An antibody Fv against a Gemmatimonadota deaminase domain protein

The target is a CMP/dCMP-type deaminase domain-containing protein from Gemmatimonadota, and the sequence shown may be one domain of it. The site spans a short helix, neighbouring β-strands and the turn leading from helix to strand.

Target: MAGNTHPLNLLPDGAEPDHSRIPLYEVYMRMAEELAKRSTCARLQVGTVVTDAQLENVVAIGYNGNAKGLPNRCDSAVPGSCGCIHSEVNALVKAPGSMRDKVVFVSSSPCVMCAKLMINSGITHVFFRRPYRDPSGIELLSTAGVTPVQYDRWEHEWR

Starting Fv: VH: EVKLEESGAELVRPGASVTLSCAASGYVSSKLGTHWVKQPPVGGLEWIGTLNPAFGYTAYNQNFKGRATLTADKSSSTAYMELRSLTSEDSAVYYCTRKKLLSSRGNYTLFLVYWGQGTSVTVSS VL: DIQMTQSPSSLSASLGGKVTITCQSSQDIFKLIGWYQHKPGKGPRLLIHYANRLQPDIPSRFSGSGSGRDYSFSISNLEPEDTATYYCLQQFRPPYTFGAGTKLELK

Modelled complex:
């Protein structure tokens, strides 16, 4: 198992995609986007969903905000002193650390610190919607064999 | 500009081993690993594997696992691939390649962009 | 492993014409596909990344499209320098896999 990851299997062998049904990866991304709406951070609202390799189970969720028990607001208005914990951190601290081959869905691309956390947490793929100004996190993920995936929103009208 | 320079052509006997090298120069992220690709004389390109020495990350195509070994010398920015137990089917051109971070309107992806010139390996019968 | 089914295996076309090459992956690869030109004696050259984004040095007569499992690559206004073998390569999940290649000859 060391050095190998479970394949991210989006479709069973031999199965045809069901184009009328929303795929789970889009459901989890929309879930991350809804979680972001719970953030009380003044700077940026981000949500995170962590799943198993098969996309069958949600392992953890998070959104950026202050530590549990502290006021639901930034500690300071001074840039860089917000004090909010990133959604990726809040999600990953709840996920079993020893579990390998996890997948992350995050509404914005991760920063360098969150990328490091993901590398240490057995993450194989990081799906994200919005780009972050600093691409250093995305580059670091790729360096460590974690695939960053920025993808267009799935748009299928229910007919 | 990033350049990847590969070692020279090899003529080897069946059953032997060969080690190919790939030296990177120019502005290159030292953290990005090197990938290797085989071009046989007949058929298409085949990805062999990658090593990122900073993280010890490796991935190999199953067709080469156990026969190919990837290593690197961080101080010289040089990657190596050893191929063992050579047969005539290993006669090919071997490329090294590295990813580049590509951007378009704030969207970021990583793709294999930098390629060496190729090293020809001929395994004589 | 992700299979990349590339079609056709060869093409013969006239100068100034248009050709289209397709790749189908065995699963969604989220546009993490590159289109490469390969000429003898040189390393492959990336033309299109992320399914449809043209590399800076590549003429606009090259184009790509697709999503999900189905991807296309086209060359319009064919020129003699376009004689080459073309490959798709998925870079979504190791092992990375090439299509079988398309040899383009101009007549």

All structures here are computed, as is every judgement of whether a change helps, hurts or preserves binding; nothing is measured. Binder residues carry HC (heavy chain) or LC (light chain), and unlabelled residues are the target's. Numbering is sequential along each chain.

At the start, HC loops meet the helix from P135 to A144, LC loops cover the strand residues H125, F127 and V149, and both chains hydrogen-bond to Q150. Each mutant is made from, and compared with, the best design so far, called the reference.

HC T58Y changes a CDR-H2 threonine that only grazes G3. The mutant is predicted to be equivalent to the reference, and is set aside. The tyrosine lies against A2 and G3, but a chain terminus is often mobile and probably offers little anchorage.

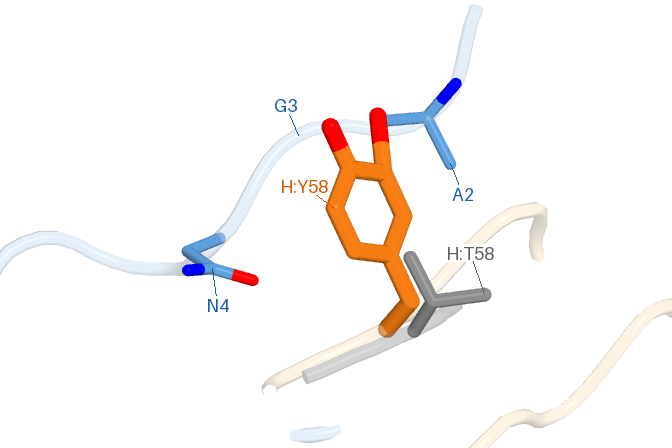
HC T58Y near target A2, G3 and N4, with the old side chain gray, the new one orange and target residues blue. Only one of the repeated predictions is pictured each time, with dashes for its possible hydrogen bonds; only those that persist from model to model count as bonds in the text.

LC R93I replaces a CDR-L3 arginine that rests on P7 and hydrogen-bonds to the L8 backbone. It leaves predicted binding about unchanged and is not kept. Isoleucine trades those contacts for packing against L8, suggesting that the hydrogen bond is dispensable.

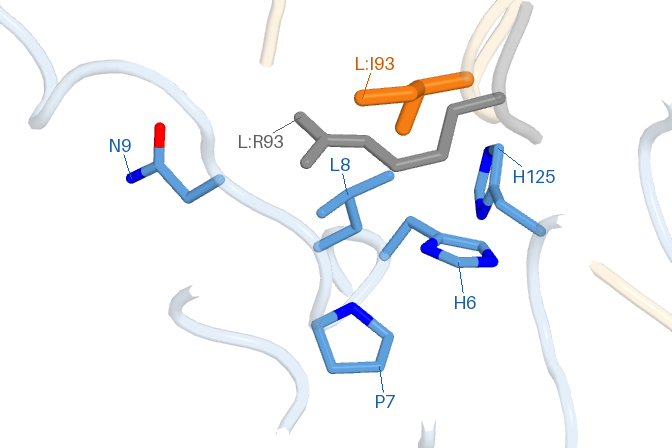
LC R93I beside target P7, L8 and their neighbours.

HC N52H/L101Y alters a CDR-H2 asparagine that touches T143 and hydrogen-bonds to its backbone, and a CDR-H3 leucine that lies on P135. With this pair, predicted binding weakens greatly, so the reference stands. No reliable pose emerges. Both replacements are bulkier and may crowd the helix, but their effects cannot be separated.

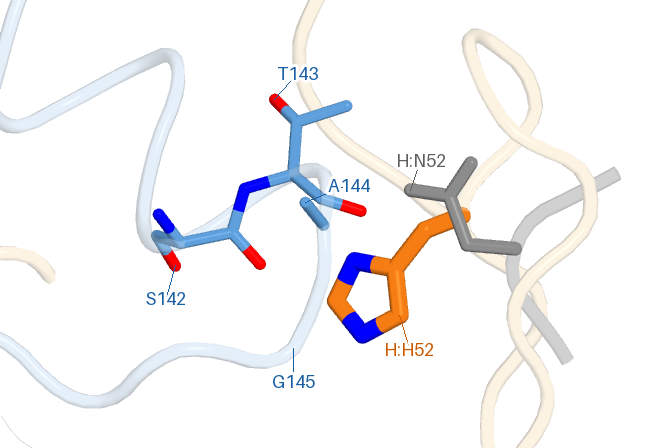
HC N52H beside target S142 to G145.

LC P94K changes a CDR-L3 proline with no stable target contact. It seems to help predicted binding, and the mutant becomes the reference. The lysine brushes G145 and T147, while HC L101 gains contact with E139 and LC D28 loses a hydrogen bond to Y25. These small shifts hardly explain the gain, though a long amine-tipped side chain may suit the exposed carbonyls of a turn.

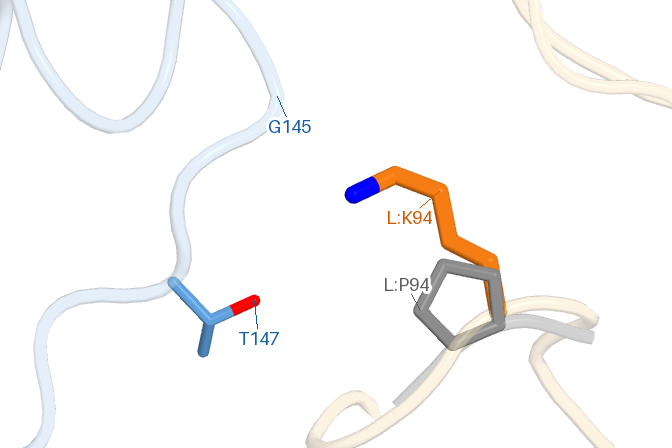
LC P94K near target G145 and T147.

LC Y50R replaces a CDR-L2 tyrosine hydrogen-bonded to the Q150 backbone. Against the reference, the prediction is about level, and tyrosine stays. Arginine preserves that bond and adds a salt bridge to D152. An exposed ion pair may barely repay the cost of shedding water.

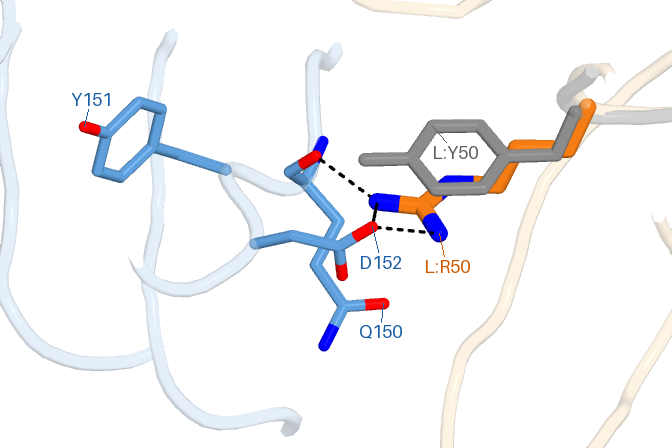
LC Y50R beside target Q150, Y151 and D152.

HC L32S shortens a CDR-H1 leucine that now only skims E139 and T143. It is predicted to leave binding much the same and is not adopted. Serine makes no lasting contact. HC K99 gains a hydrogen bond to S142, while a few other HC contacts lapse. The leucine appears to contribute little.

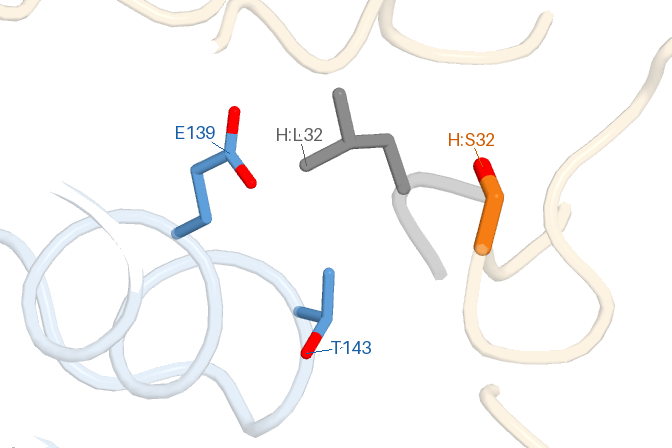
HC L32S near target E139 and T143.

HC N107I changes a CDR-H3 asparagine that both rests against Q150 and hydrogen-bonds to it. With this mutation, predicted binding improves, and it joins LC P94K in the reference. Isoleucine retains the packing, the HC G106 backbone now bonds to Q150, and LC D28 regains its bond to Y25. The β-branched side chain may favor an extended loop, letting the backbone supply the polar contact.

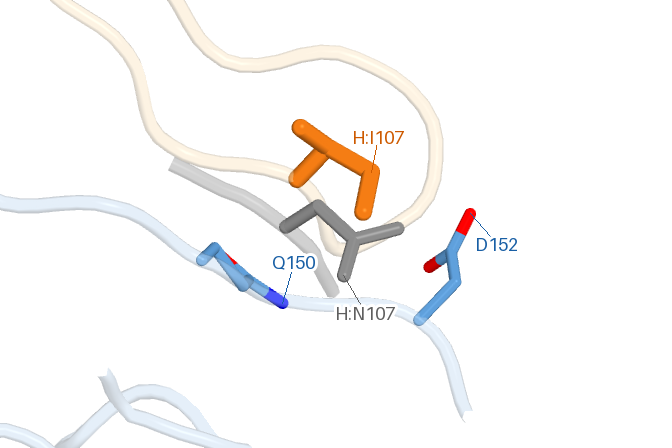
HC N107I beside target Q150 and D152.

HC L101M/LC L32R replaces the leucine on P135 and a CDR-L1 leucine on V149. The pair seems to hurt predicted binding severely and is dropped. The model finds no dependable pose. A charge against nonpolar V149 is a plausible cause, although the methionine could also contribute.

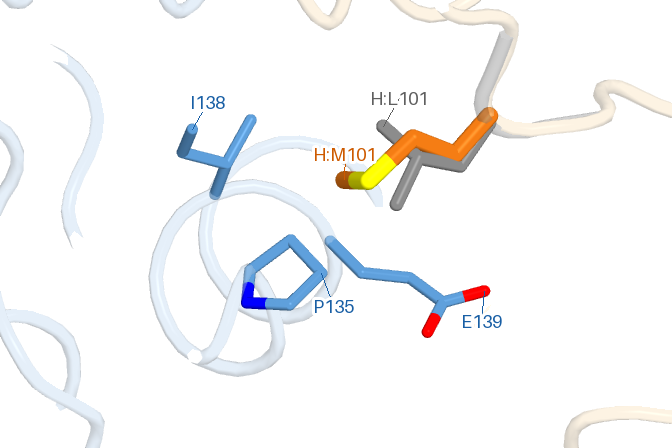
HC L101M, overlaid on the reference pose, near target P135, I138 and E139.

HC F55T/G106E changes a CDR-H2 phenylalanine lying on L140, T143 and A144, and the glycine whose backbone bonds to Q150. The mutant is predicted to be better than the reference and replaces it. Threonine gives up L140, keeps the other two contacts and adds a hydrogen bond to the T143 backbone. HC E106 retains the backbone bond to Q150. A hydroxyl may suit the free carbonyls at the helix end, and replacing glycine may stiffen CDR-H3, but neither mutation is tested alone.

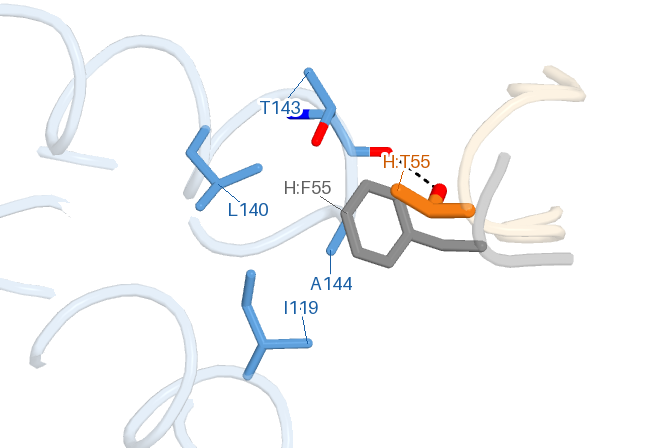
HC F55T with target I119, L140, T143 and A144.

HC K31T replaces a CDR-H1 lysine in faint contact with T143. It leaves computed binding essentially unchanged, and lysine is retained. Threonine only brushes E139 and T143, as befits a position at the rim.

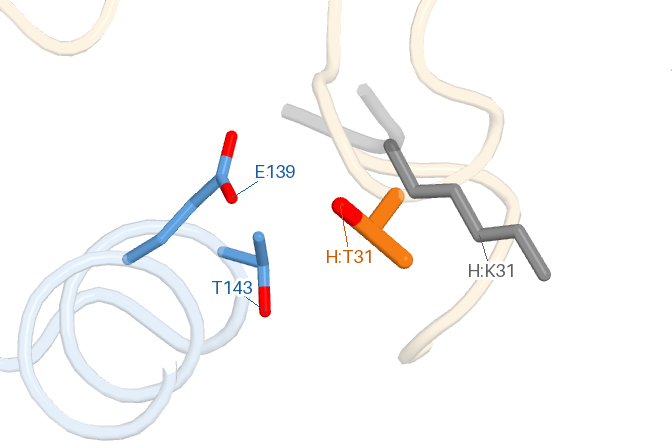
HC K31T near target E139 and T143.

HC N52T returns to the asparagine that touches T143 and bonds to its backbone. With threonine here, predicted binding holds steady, so the reference is unchanged. Both contacts survive, suggesting that either small polar side chain can do this job.

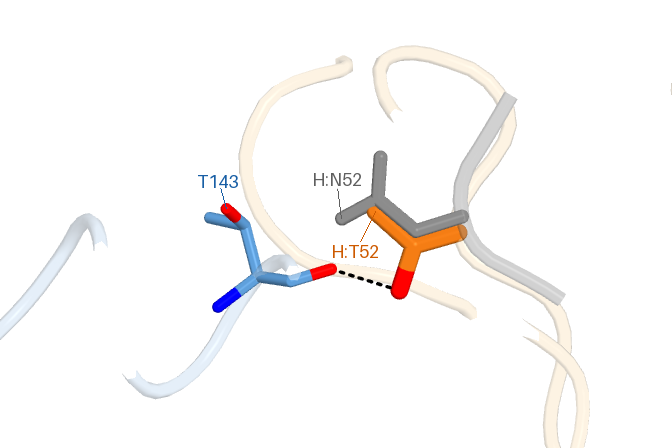
HC N52T beside target T143.

HC L32N/LC F92H changes the leucine skimming E139 and T143, and a CDR-L3 phenylalanine that lies across H125, F127 and V149 while its backbone bonds to H125. The pair seems to do great harm to predicted binding and is discarded. HC N32 merely grazes T143. LC H92 makes backbone hydrogen bonds to H125 and T147 but loses all the packing. Since serine is tolerated at HC 32, loss of the phenyl ring is the likelier cause.

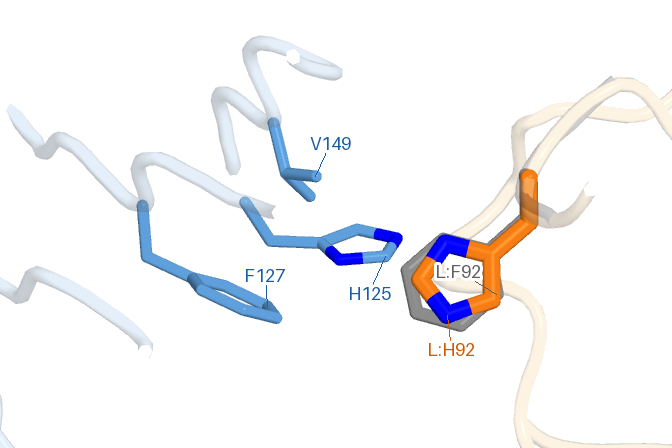
LC F92H against target H125, F127 and V149.

HC I107P replaces the isoleucine resting on Q150. Relative to the reference, the prediction is worse, and isoleucine stays. The pose shifts, proline makes no stable contact, and both HC E106 and HC Y108 lose their backbone bonds to Q150. Proline's restricted backbone probably prevents the loop from lining up with the strand.

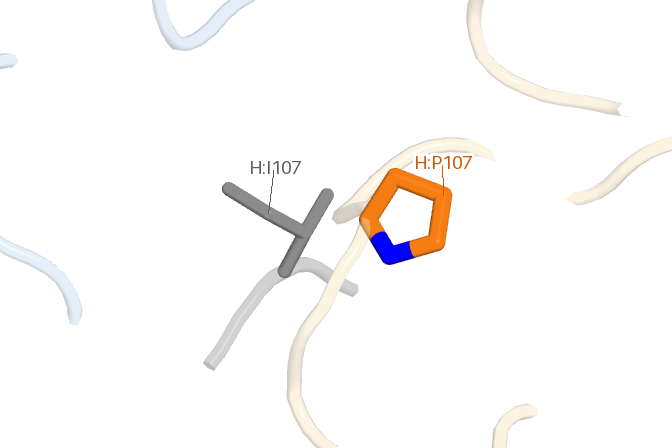
HC I107P, with the earlier binder overlaid on the mutant's pose.

HC K99L changes a CDR-H3 lysine that just reaches S142. It is predicted to leave binding about where it was and is not carried forward. Leucine touches S142 just as lightly, so the charge appears unimportant.

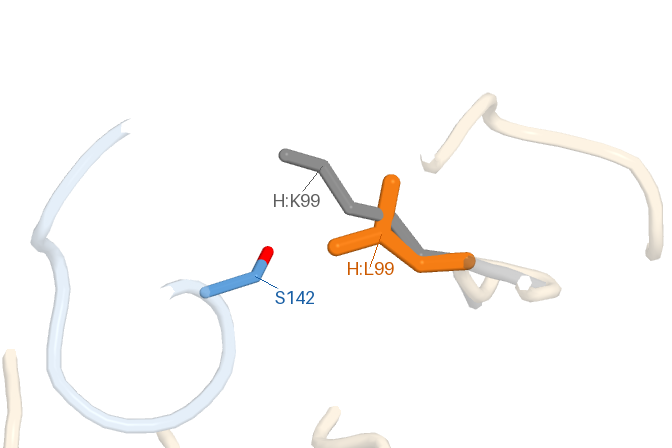
HC K99L near target S142.

LC L32D alters the leucine on V149. With aspartate, predicted binding weakens sharply, and the mutant is rejected. No trustworthy pose remains. Burying a carboxylate against valine would strip its water without providing a partner. The earlier mutant with arginine here fits the same reading, that this position needs a nonpolar side chain.

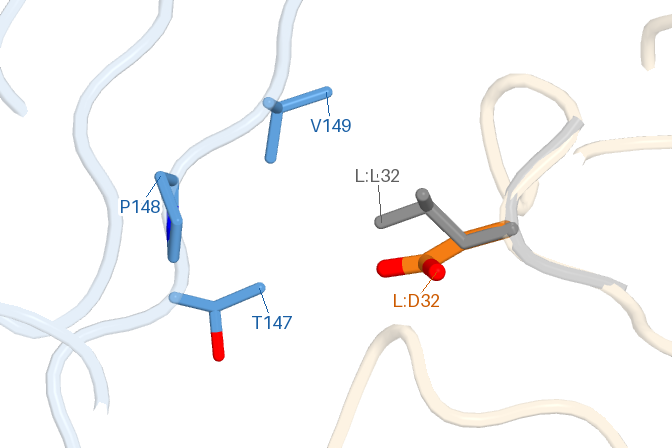
LC L32D, overlaid on the reference pose, beside target T147, P148 and V149.

LC F92Q replaces the phenylalanine across H125, F127 and V149. It seems to hurt predicted binding badly, and phenylalanine stays. The complex can no longer be placed with confidence. Together with the histidine mutant, this suggests that polar groups cannot replace a broad hydrophobic face here.

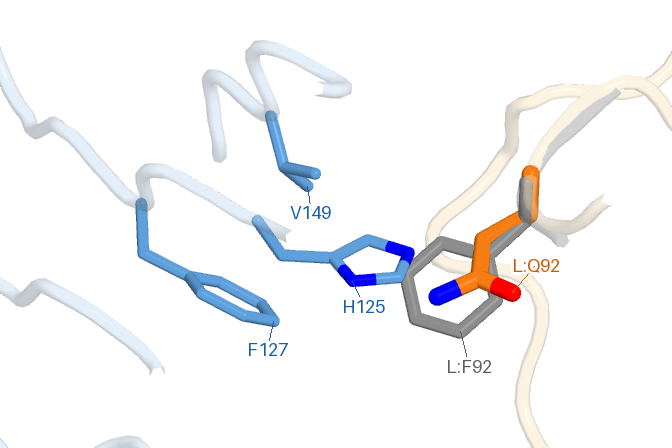
LC F92Q, overlaid on the reference pose, with target H125, F127 and V149.

HC S30R/Y57K changes a CDR-H1 serine with no stable contact and a CDR-H2 tyrosine lying on A144 and G145. The mutant is predicted to be worse than the reference and is not kept. Neither new side chain settles on the target. HC T55 loses its hold on T143, and HC N52 stops packing there. The tyrosine ring may brace CDR-H2 against the turn, though the arginine cannot be ruled out as a cause.

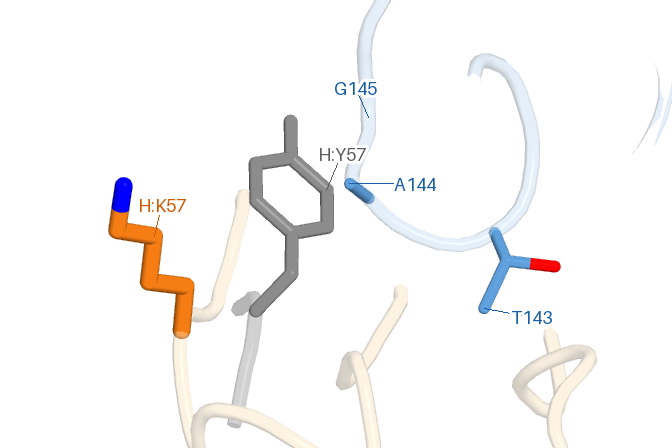
HC Y57K near target T143, A144 and G145.

The best design overall carries HC F55T/G106E/N107I and LC P94K. It is predicted to bind far better than the start, with a confidently modelled interface in which LC K94 now hydrogen-bonds to the G145 backbone.

Final Fv: VH: EVKLEESGAELVRPGASVTLSCAASGYVSSKLGTHWVKQPPVGGLEWIGTLNPATGYTAYNQNFKGRATLTADKSSSTAYMELRSLTSEDSAVYYCTRKKLLSSREIYTLFLVYWGQGTSVTVSS VL: DIQMTQSPSSLSASLGGKVTITCQSSQDIFKLIGWYQHKPGKGPRLLIHYANRLQPDIPSRFSGSGSGRDYSFSISNLEPEDTATYYCLQQFRKPYTFGAGTKLELK

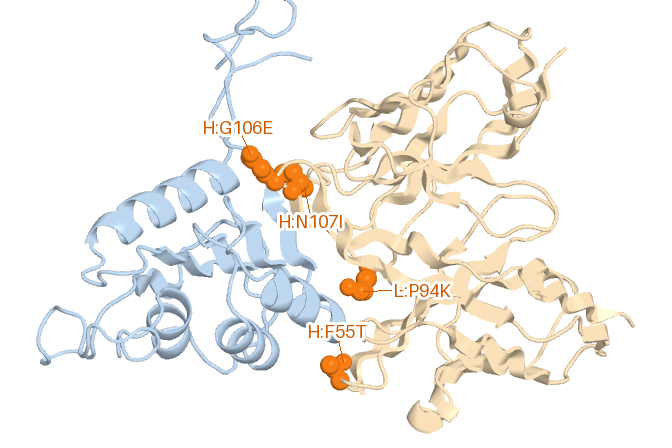
The final complex, with the target pale blue, the binder pale orange and side chains that differ from the start as orange spheres.

The predictions favor, above all, nonpolar cover for the strands: phenylalanine at LC 92 over H125, F127 and V149, and leucine at LC 32 on V149. LC F30 adjoins them but is untested. At Q150, they favor backbone hydrogen bonds from HC 106 and 108, with isoleucine between. At the helix end and turn, the preferred design has small polar residues at HC 52 and 55, tyrosine at HC 57 and lysine at LC 94. It keeps leucine at HC 101 on P135, although changes at HC 55, 57, 101 and 106 are seen only in pairs.

The predictions argue against charge at LC 32, polar replacements at LC 92 and proline at HC 107. The changes tried at the rim, including added packing on the target's N-terminus and a salt bridge to D152, bring no predicted gain.